# Interface mutations in a minibinder against Mini-circle protein

The target is Mini-circle protein from Actinomycetes. Its site combines an aromatic patch of phenylalanines and tryptophans, a polar region of histidines and acidic residues, and loops rich in serine and glycine.

Target sequence: MTTHDETVAPRTDPETDLLLGHLRAQRQHVLGIVEGLDEEALRRPVLPSGWSIAGLLNHLAHDDERFWFQAVVAGDPDAIAETEAGDSSAWQVSKEVSGQSVVDRYRAEIGRSDDIIAAALLDDEPRWWPVFFGEWRMNSLREVLLHVITETACHAGHLDAAREIIDGRQWMVLD

Starting 66-residue minibinder: QERDITFREIQELLNSGDLDRLIEALSEEPENEAAQFVAKRLRELKEEGKLNVSAARKLADFFIDY

A model of the two together, with the target as the first chain:
């Protein structure tokens, strides 16, 4: 017996479930490895390059989840406008914004992304494409999913190293 | 070779928003086709008056793999 039934609406096929499963696993890794850190730890510059865990999470929320799924795939006008306005780095989290609120934002953006993915087909073309990519183009949700999986996995590894530097916790021990 | 040093410089330049220096640093990596592509695209955007940190980060994140 399979937990994924082909009688589900057309936009939930086995390949979509596989890809979304990989993305969800990486997002769970990200959220899990930062769990329990206080505000000082979330905002601490970890490496000589100066990024903080909160900055990296904000980057994932803004530059990956919101940009790729909400602006590019879905064509959400607010996400597009935010992208086109952007002269500030998502890595730079304003001092008025708590690290915990960045974690909460990442969770919220994940939820919005999942709604978009569930409503689309892997071969759907992006509804909007940024001019700054020039002639280069992704042509499908499948390509976007693969990219965001790759980006999230890479940054999960960065967070593993950062967490170990802060207090010695390691991700693989939890599994 | 010390690829980690180059990676850190790119991240520092993106985080600081020093996009002219970023273009220069990427241009100095002739064997890295992705870096050359990103540098060229950033120069084009600068000439069009459309260069910004958000665009630069997305180009770098997408084309310059770790």
């Amino acid at each position: 017996m399979t937990t994924h039934d082909e009688t589900v609406a057309p936009r939930t096929d086995p390949e979509t479930d596989l890809l979304l499963g990989h993305l969800r696993a990486q997002r769970q890794h990200v959220l899990g490895i930062v769990e329990g850190l206080d505000e000082e730890a979330l905002r601490r510059p970890v490496l000589p390059s100066g990024w903080s865990i909160a900055g990296l999470l904000n980057h994932l929320a803004h530059d990956d989840e919101r940009f790729w799924f909400q602006a590019v795939v879905a064509g959400d006008p607010d996400a597009i406008a935010e992208t086109e306005a952007g002269d500030s780095s998502a890595w730079q989290v304003s001092k008025e914004v708590s690290g915990q609120s960045v974690v909460d934002r990442y969770r919220a953006e994940i939820g919005r992304s999942d709604d978009i993915i569930a409503a689309a087909l892997l071969d759907d073309e992006p509804r909007w494409w940024p001019v700054f990519f020039g002639e280069w183009r992704m042509n499908s949700l499948r390509e976007v999913l693969l990219h965001v999986i790759t980006e999230t996995a890479c940054h999960a590894g960065h967070l593993d190293a950062a967490r170990e530097i802060i207090d010695g916790r390691q991700w693989m021990v939890l599994d | 070779q010390e690829r980690d040093i180059t990676f850190r410089e790119i991240q520092e330049l993106l985080n600081s928003g020093d996009l002219d220096r970023l273009i220069e640093a990427l241009s100095e990596e002739p064997e890295n086709e992705a870096a050359q592509f990103v540098a060229k695209r950033l120069r084009e955007l600068k000439e069009e008056g459309k260069l910004n940190v958000s665009a630069a980060r997305k180009l770098a994140d997408f084309f310059i793999d770790y």

All structures and binding effects described here are computed, not measured. Each round mutates the current lead, the best binder design so far.

## Round 1: Ser54→Gly and Lys58→His

In the Ser54→Gly, Lys58→His variant, predicted recognition of the target is improved over the starting design. Both positions lie in binder helix 4. Ser54 rests against target Gly86, whereas Gly54 forms a backbone-to-backbone hydrogen bond with it. His58 gives up the lysine's salt bridge to target Asp63 but still touches Asp63, Phe67 and Phe132. A closer backbone fit may outweigh the lost charge pair, though neither mutation is tested alone. Both are carried forward.

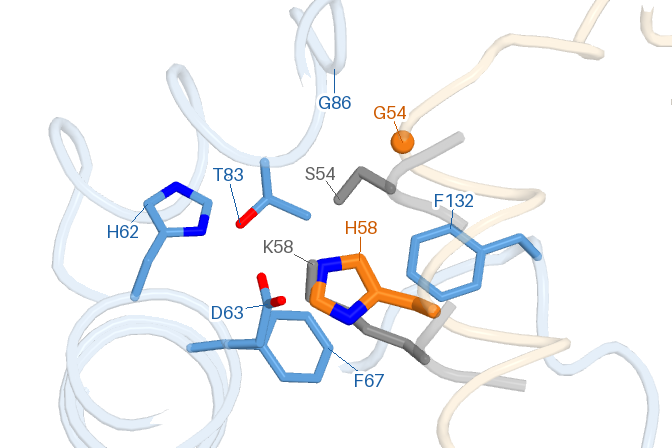
Ser54→Gly and Lys58→His, with old side chains in gray, new in orange, and target residues including Asp63, Gly86 and Phe132 in blue. Here and below, any dashes link polar atoms that lie close in one sampled model; the discussion ignores those that don't recur across predictions.

## Round 2: Arg41→Glu and Leu59→Gln

Binding is evaluated for Arg41→Glu with Leu59→Gln, which is predicted to hurt it severely. In the current lead, Arg41 of helix 3 hydrogen-bonds to the backbone of target Val131 and Phe132, while Leu59 of helix 4 lies against target Phe132 and Phe133. The variant cannot be placed reliably, plausibly because glutamate cannot donate those bonds and glutamine is too polar for the rings.

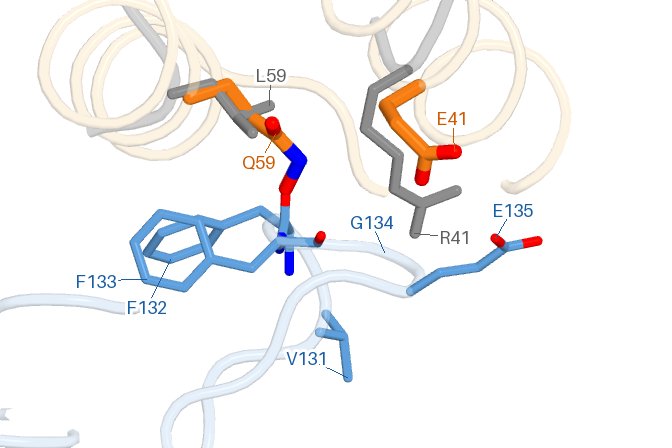
Arg41→Glu and Leu59→Gln beside target residues Val131 through Glu135.

## Round 3: Phe7→Trp and Leu59→Lys

The computed effect of Phe7→Trp with Leu59→Lys on binding, judged against the current lead, is a large reduction. Phe7, in helix 1, normally meets target Trp51 and Trp91. No dependable complex emerges for the variant. Tryptophan may crowd that contact, and lysine would bring a charge against target Phe132 and Phe133.

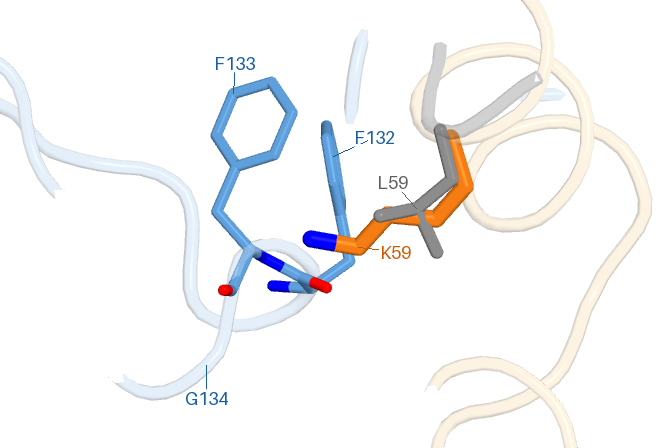
Leu59→Lys, overlaid on the earlier design's pose, with target Phe132, Phe133 and Gly134.

## Round 4: Leu45→Tyr

All told, the Leu45→Tyr variant is predicted to bind far more weakly than the current lead. Leu45, in helix 3, touches target Phe132. The larger tyrosine may fit poorly in this design, but the binding geometry is too uncertain to establish a cause.

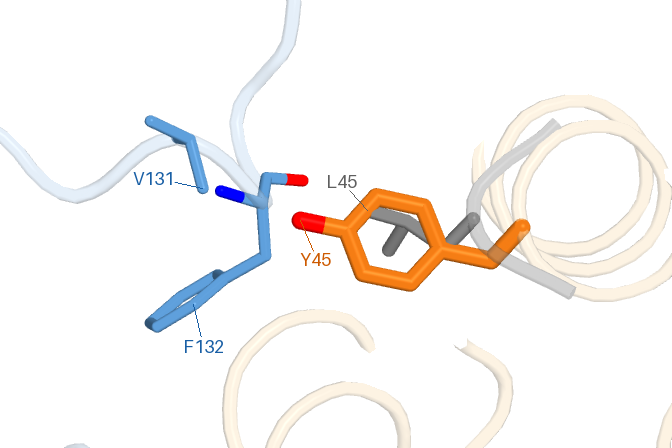
Leu45→Tyr near target Val131 and Phe132.

## Round 5: Phe7→Ile and Asn52→Ser

Phe7→Ile and Asn52→Ser are evaluated together, and the result is a looser predicted binder than the current lead. Ile7 touches target Ser49 instead of Trp51 and Trp91, and loop residue 52 loses its faint contact with target Glu84 and Gly86. The binder shifts, gaining contacts such as Phe37 with target Trp136 but losing others, including the Gly54 backbone bond. Removing the aromatic ring may release an anchor for helix 1.

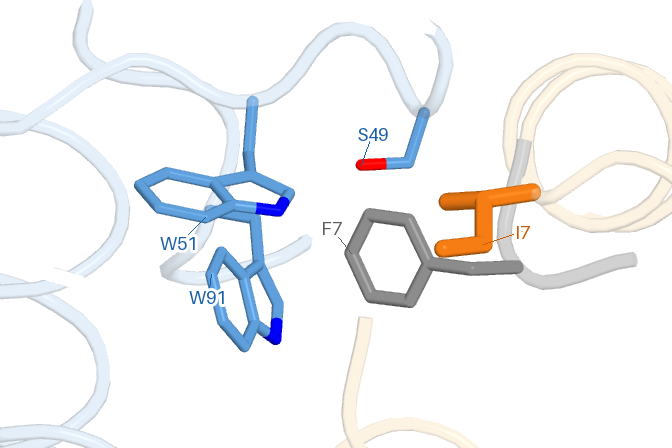
Phe7→Ile with target Ser49, Trp51 and Trp91.

## Round 6: Ala55→Ile and His58→Lys

When Ala55→Ile and His58→Lys are modeled, the complex is destabilized relative to the current lead. Position 55, in helix 4, touches target Phe132 either way. Lys58 restores the salt bridge to target Asp63 but loses contact with Phe67, and the bond from Gly54 to target Gly86 disappears. Added bulk next to Gly54 may hold the two backbones apart.

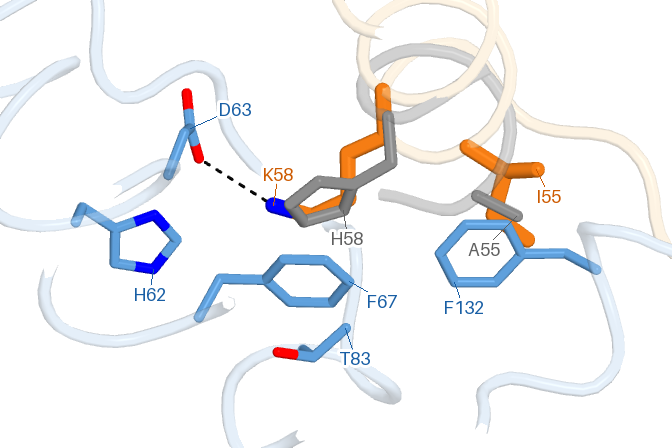
Ala55→Ile and His58→Lys with target Asp63, Phe67 and Phe132.

## Round 7: Val53→Asn and Ala55→Phe

In the Val53→Asn, Ala55→Phe variant, predicted recognition is poorer than in the current lead. Position 53 only grazes target Gly86 before and after, and Phe55 retains the alanine's contact with target Phe132. Elsewhere, binder Asn15 loses touch with target Gln92. These contacts explain little, although both variants that enlarge position 55 fare worse.

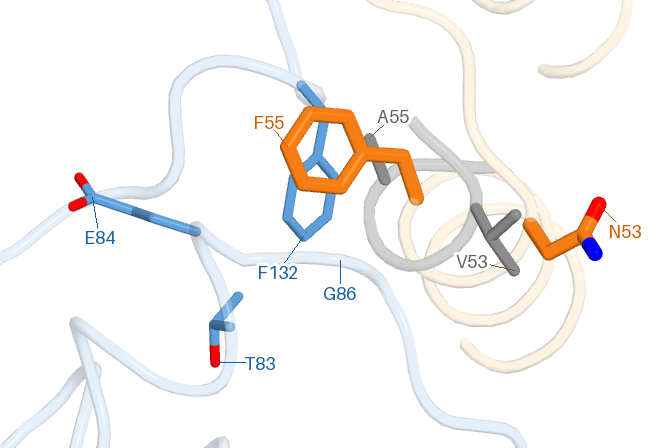
Val53→Asn and Ala55→Phe with target Thr83, Glu84, Gly86 and Phe132.

## Round 8: Arg57→Lys and Phe63→Ile

Binding is computed for Arg57→Lys with Phe63→Ile, which greatly weakens it. In helix 4 of the current lead, Arg57 hydrogen-bonds to the backbone of target Ser88 and touches Ser89, while Phe63 sits against target Phe133 and Trp136. The variant has no trustworthy placement. Isoleucine may cover the target's rings less well than a flat phenyl group does.

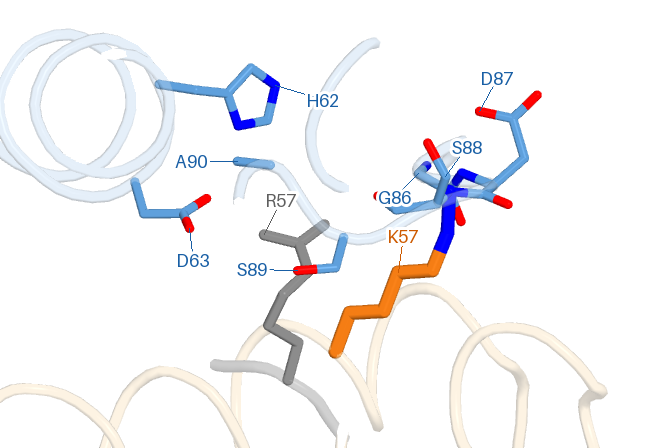
Arg57→Lys with target Asp63 and the loop from Gly86 to Ala90.

## Round 9: Phe7→Ile and His58→Asp

The expected effect of Phe7→Ile with His58→Asp is a steep reduction in binding from the current lead. The new contacts are unresolved. Besides removing the ring that meets target Trp51 and Trp91, the pair would put a carboxylate beside target Asp63, Phe67 and Phe132, where repulsion and charge burial could both be costly.

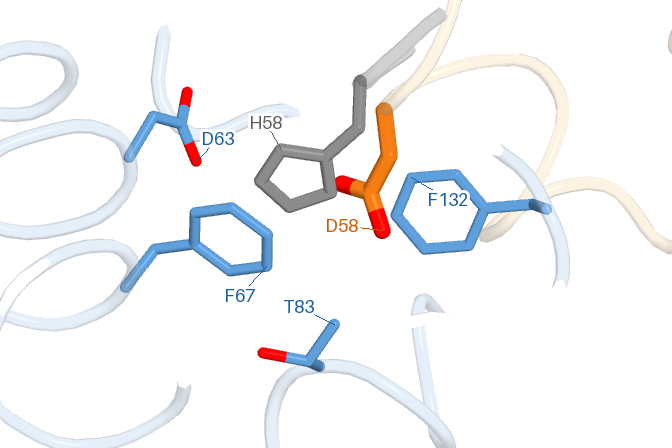
His58→Asp with target Asp63, Phe67, Thr83 and Phe132.

## Round 10: Phe7→Ile and Asp61→Leu

Overall, the Phe7→Ile, Asp61→Leu variant is predicted to bind more weakly than the current lead. Asp61, in helix 4, sits near the like charge of target Asp63. Leucine would remove that repulsion but offers no hydrogen bond, and the Phe7 ring is again missing. With the binder's position uncertain, the two effects cannot be separated.

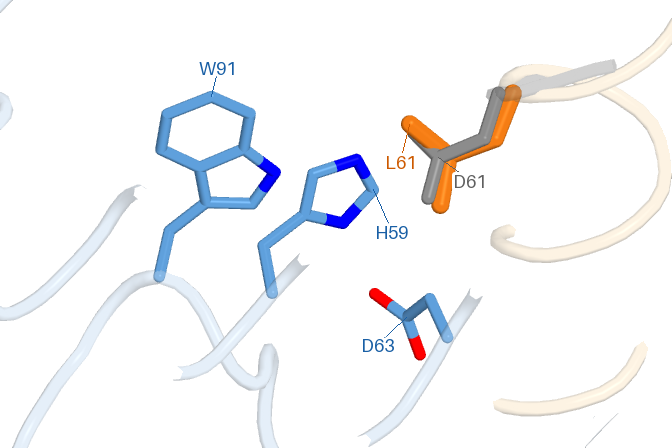
Asp61→Leu with target His59, Asp63 and Trp91.

## Round 11: Phe7→Val and Arg57→Lys

Here Phe7→Val is paired with Arg57→Lys, giving a looser modeled binder than the current lead. Lys57 preserves the arginine's contacts with target Ser88 and Ser89. Val7 leaves target Trp51 and Trp91 without finding a lasting partner, making lost aromatic packing the likelier cause.

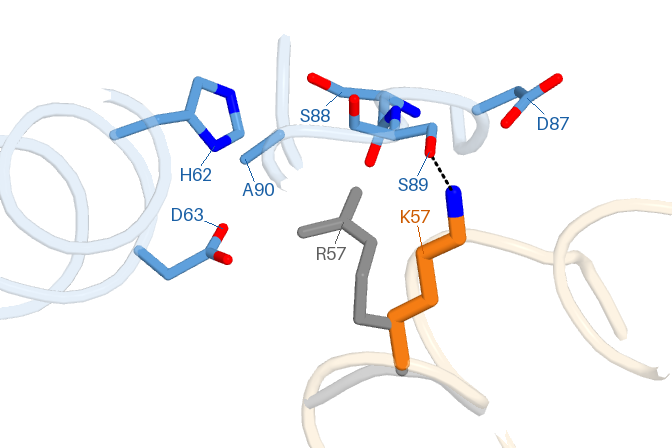
Arg57→Lys with target Asp63, Ser88 and Ser89.

## Round 12: Arg41→Thr and Phe62→Trp

When Arg41→Thr and Phe62→Trp are modeled, the complex is strongly destabilized. In the current lead, Phe62 of helix 4 nestles among target Trp68, Phe133, Trp136, Met138 and His147. Tryptophan may overfill this space, and threonine is probably too short to replace the bonds from Arg41 to the target backbone. No reliable structure supports either explanation.

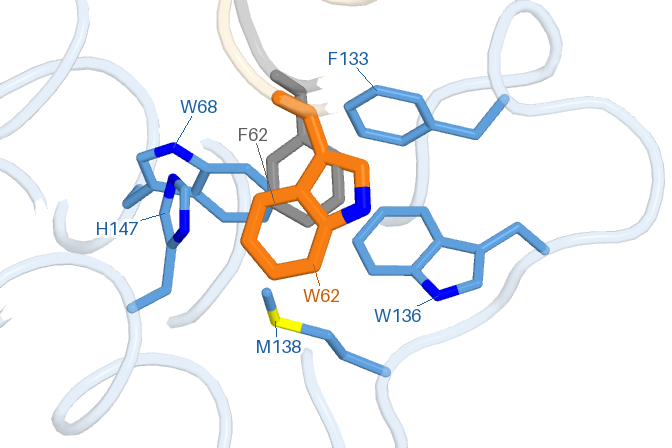
Phe62→Trp with target Trp68, Phe133, Trp136, Met138 and His147.

## Round 13: Arg41→Val and Arg57→His

In the Arg41→Val, Arg57→His variant, computed recognition is poorer than in the current lead. Val41 loses the backbone bonds to target Val131 and Phe132, merely brushing the latter. His57 exchanges the bond to target Ser88 for one to Asp63, which apparently does not make up for the arginines' long reach.

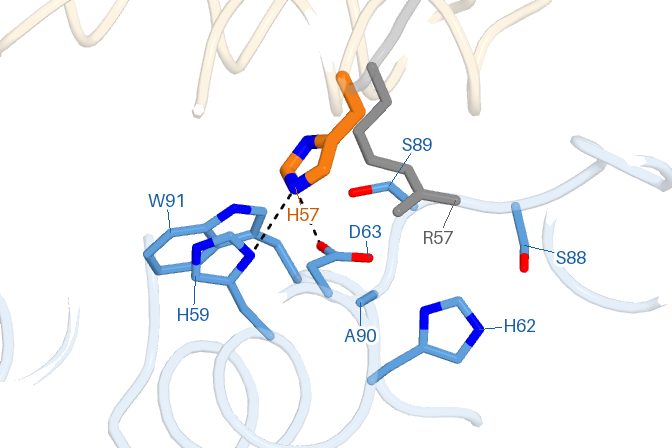
Arg57→His with target His59, Asp63, Ser88 and Ser89.

## Round 14: Asp61→Asn and Phe62→Thr

Binding is evaluated for Asp61→Asn with Phe62→Thr, which is predicted to help it. Asn61 replaces the like-charge approach to target Asp63 with a hydrogen bond. Thr62 keeps contact with target Phe133 and Trp136 but gives up Trp68, Met138 and His147, while binder Asn15 gains a hydrogen bond to target Gln92. Relief of repulsion may outweigh the lost packing, although neither mutation is isolated. Both enter the current lead.

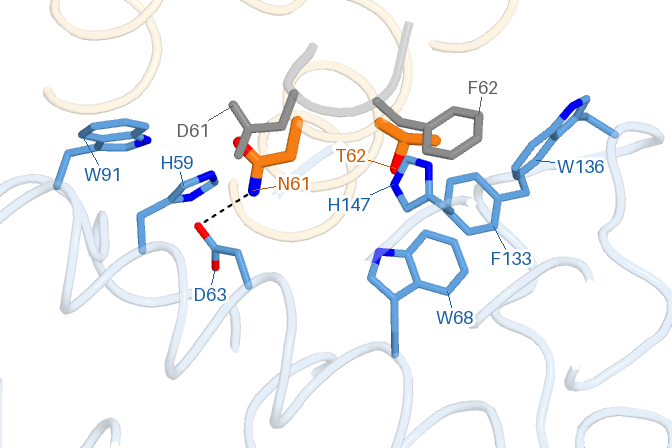
Asp61→Asn and Phe62→Thr with target Asp63, Trp68, Phe133 and Trp136.

## Round 15: Leu45→Tyr

The predicted effect of Leu45→Tyr on binding, judged against the current lead, is a large improvement. Tyr45 keeps the leucine's contact with target Phe132, extends to Val131 and hydrogen-bonds to Glu84, suiting a spot where nonpolar and acidic surfaces meet. Binder Asn52 also gains a hydrogen bond to target Glu84, and binder Asn15 gains one to the backbone of target Ser89. The mutation is kept.

The same substitution fares very badly in round 4, where the design differs only at positions 61 and 62. Those changes may let the binder settle so that tyrosine fits, though the contacts do not show how.

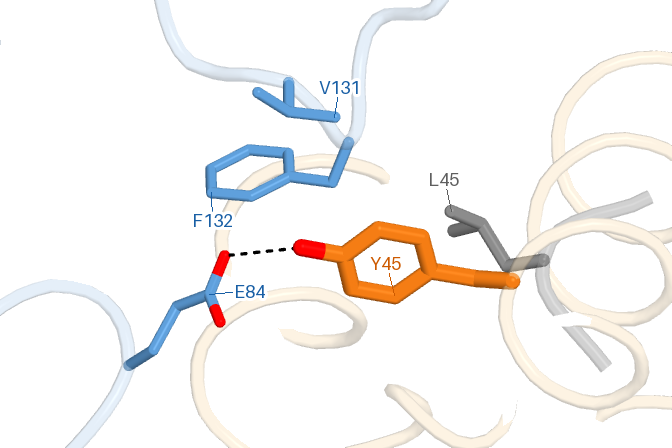
Leu45→Tyr with target Glu84, Val131 and Phe132.

## The design with Leu45→Tyr, Ser54→Gly, Lys58→His, Asp61→Asn and Phe62→Thr

The round 15 design is the best overall, with far stronger predicted binding than the start and a confidently modeled interface.

Final sequence: QERDITFREIQELLNSGDLDRLIEALSEEPENEAAQFVAKRLREYKEEGKLNVGAARHLANTFIDY

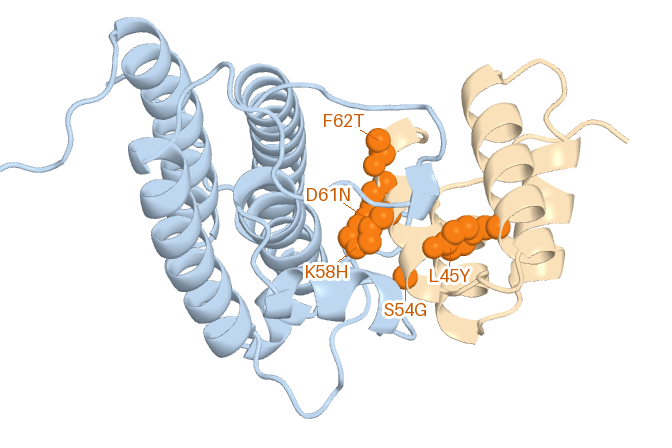
The final complex, with the target in pale blue, the binder in pale orange and side chains that differ from the start as orange spheres.

The predictions favor nonpolar cover for the target's rings: binder Phe7 against target Trp51 and Trp91, and binder Leu59 and Phe63 across target Phe132, Phe133 and Trp136. Around these, the binder's Arg41 and Arg57 donate hydrogen bonds to target backbone, and small residues appear to suit positions 54 and 55. Near target Asp63, the favored binder has His58 and neutral Asn61, with Arg57 supplying a salt bridge. Tyr45 links target Glu84 to the aromatic patch, but is favored only in the design carrying Asn61 and Thr62.

The predictions disfavor aliphatic residues at binder position 7, shorter side chains at 41, bulk at 55, polar or charged residues at 59, and acids facing target Asp63. These preferences come from paired mutations, so each remains an inference.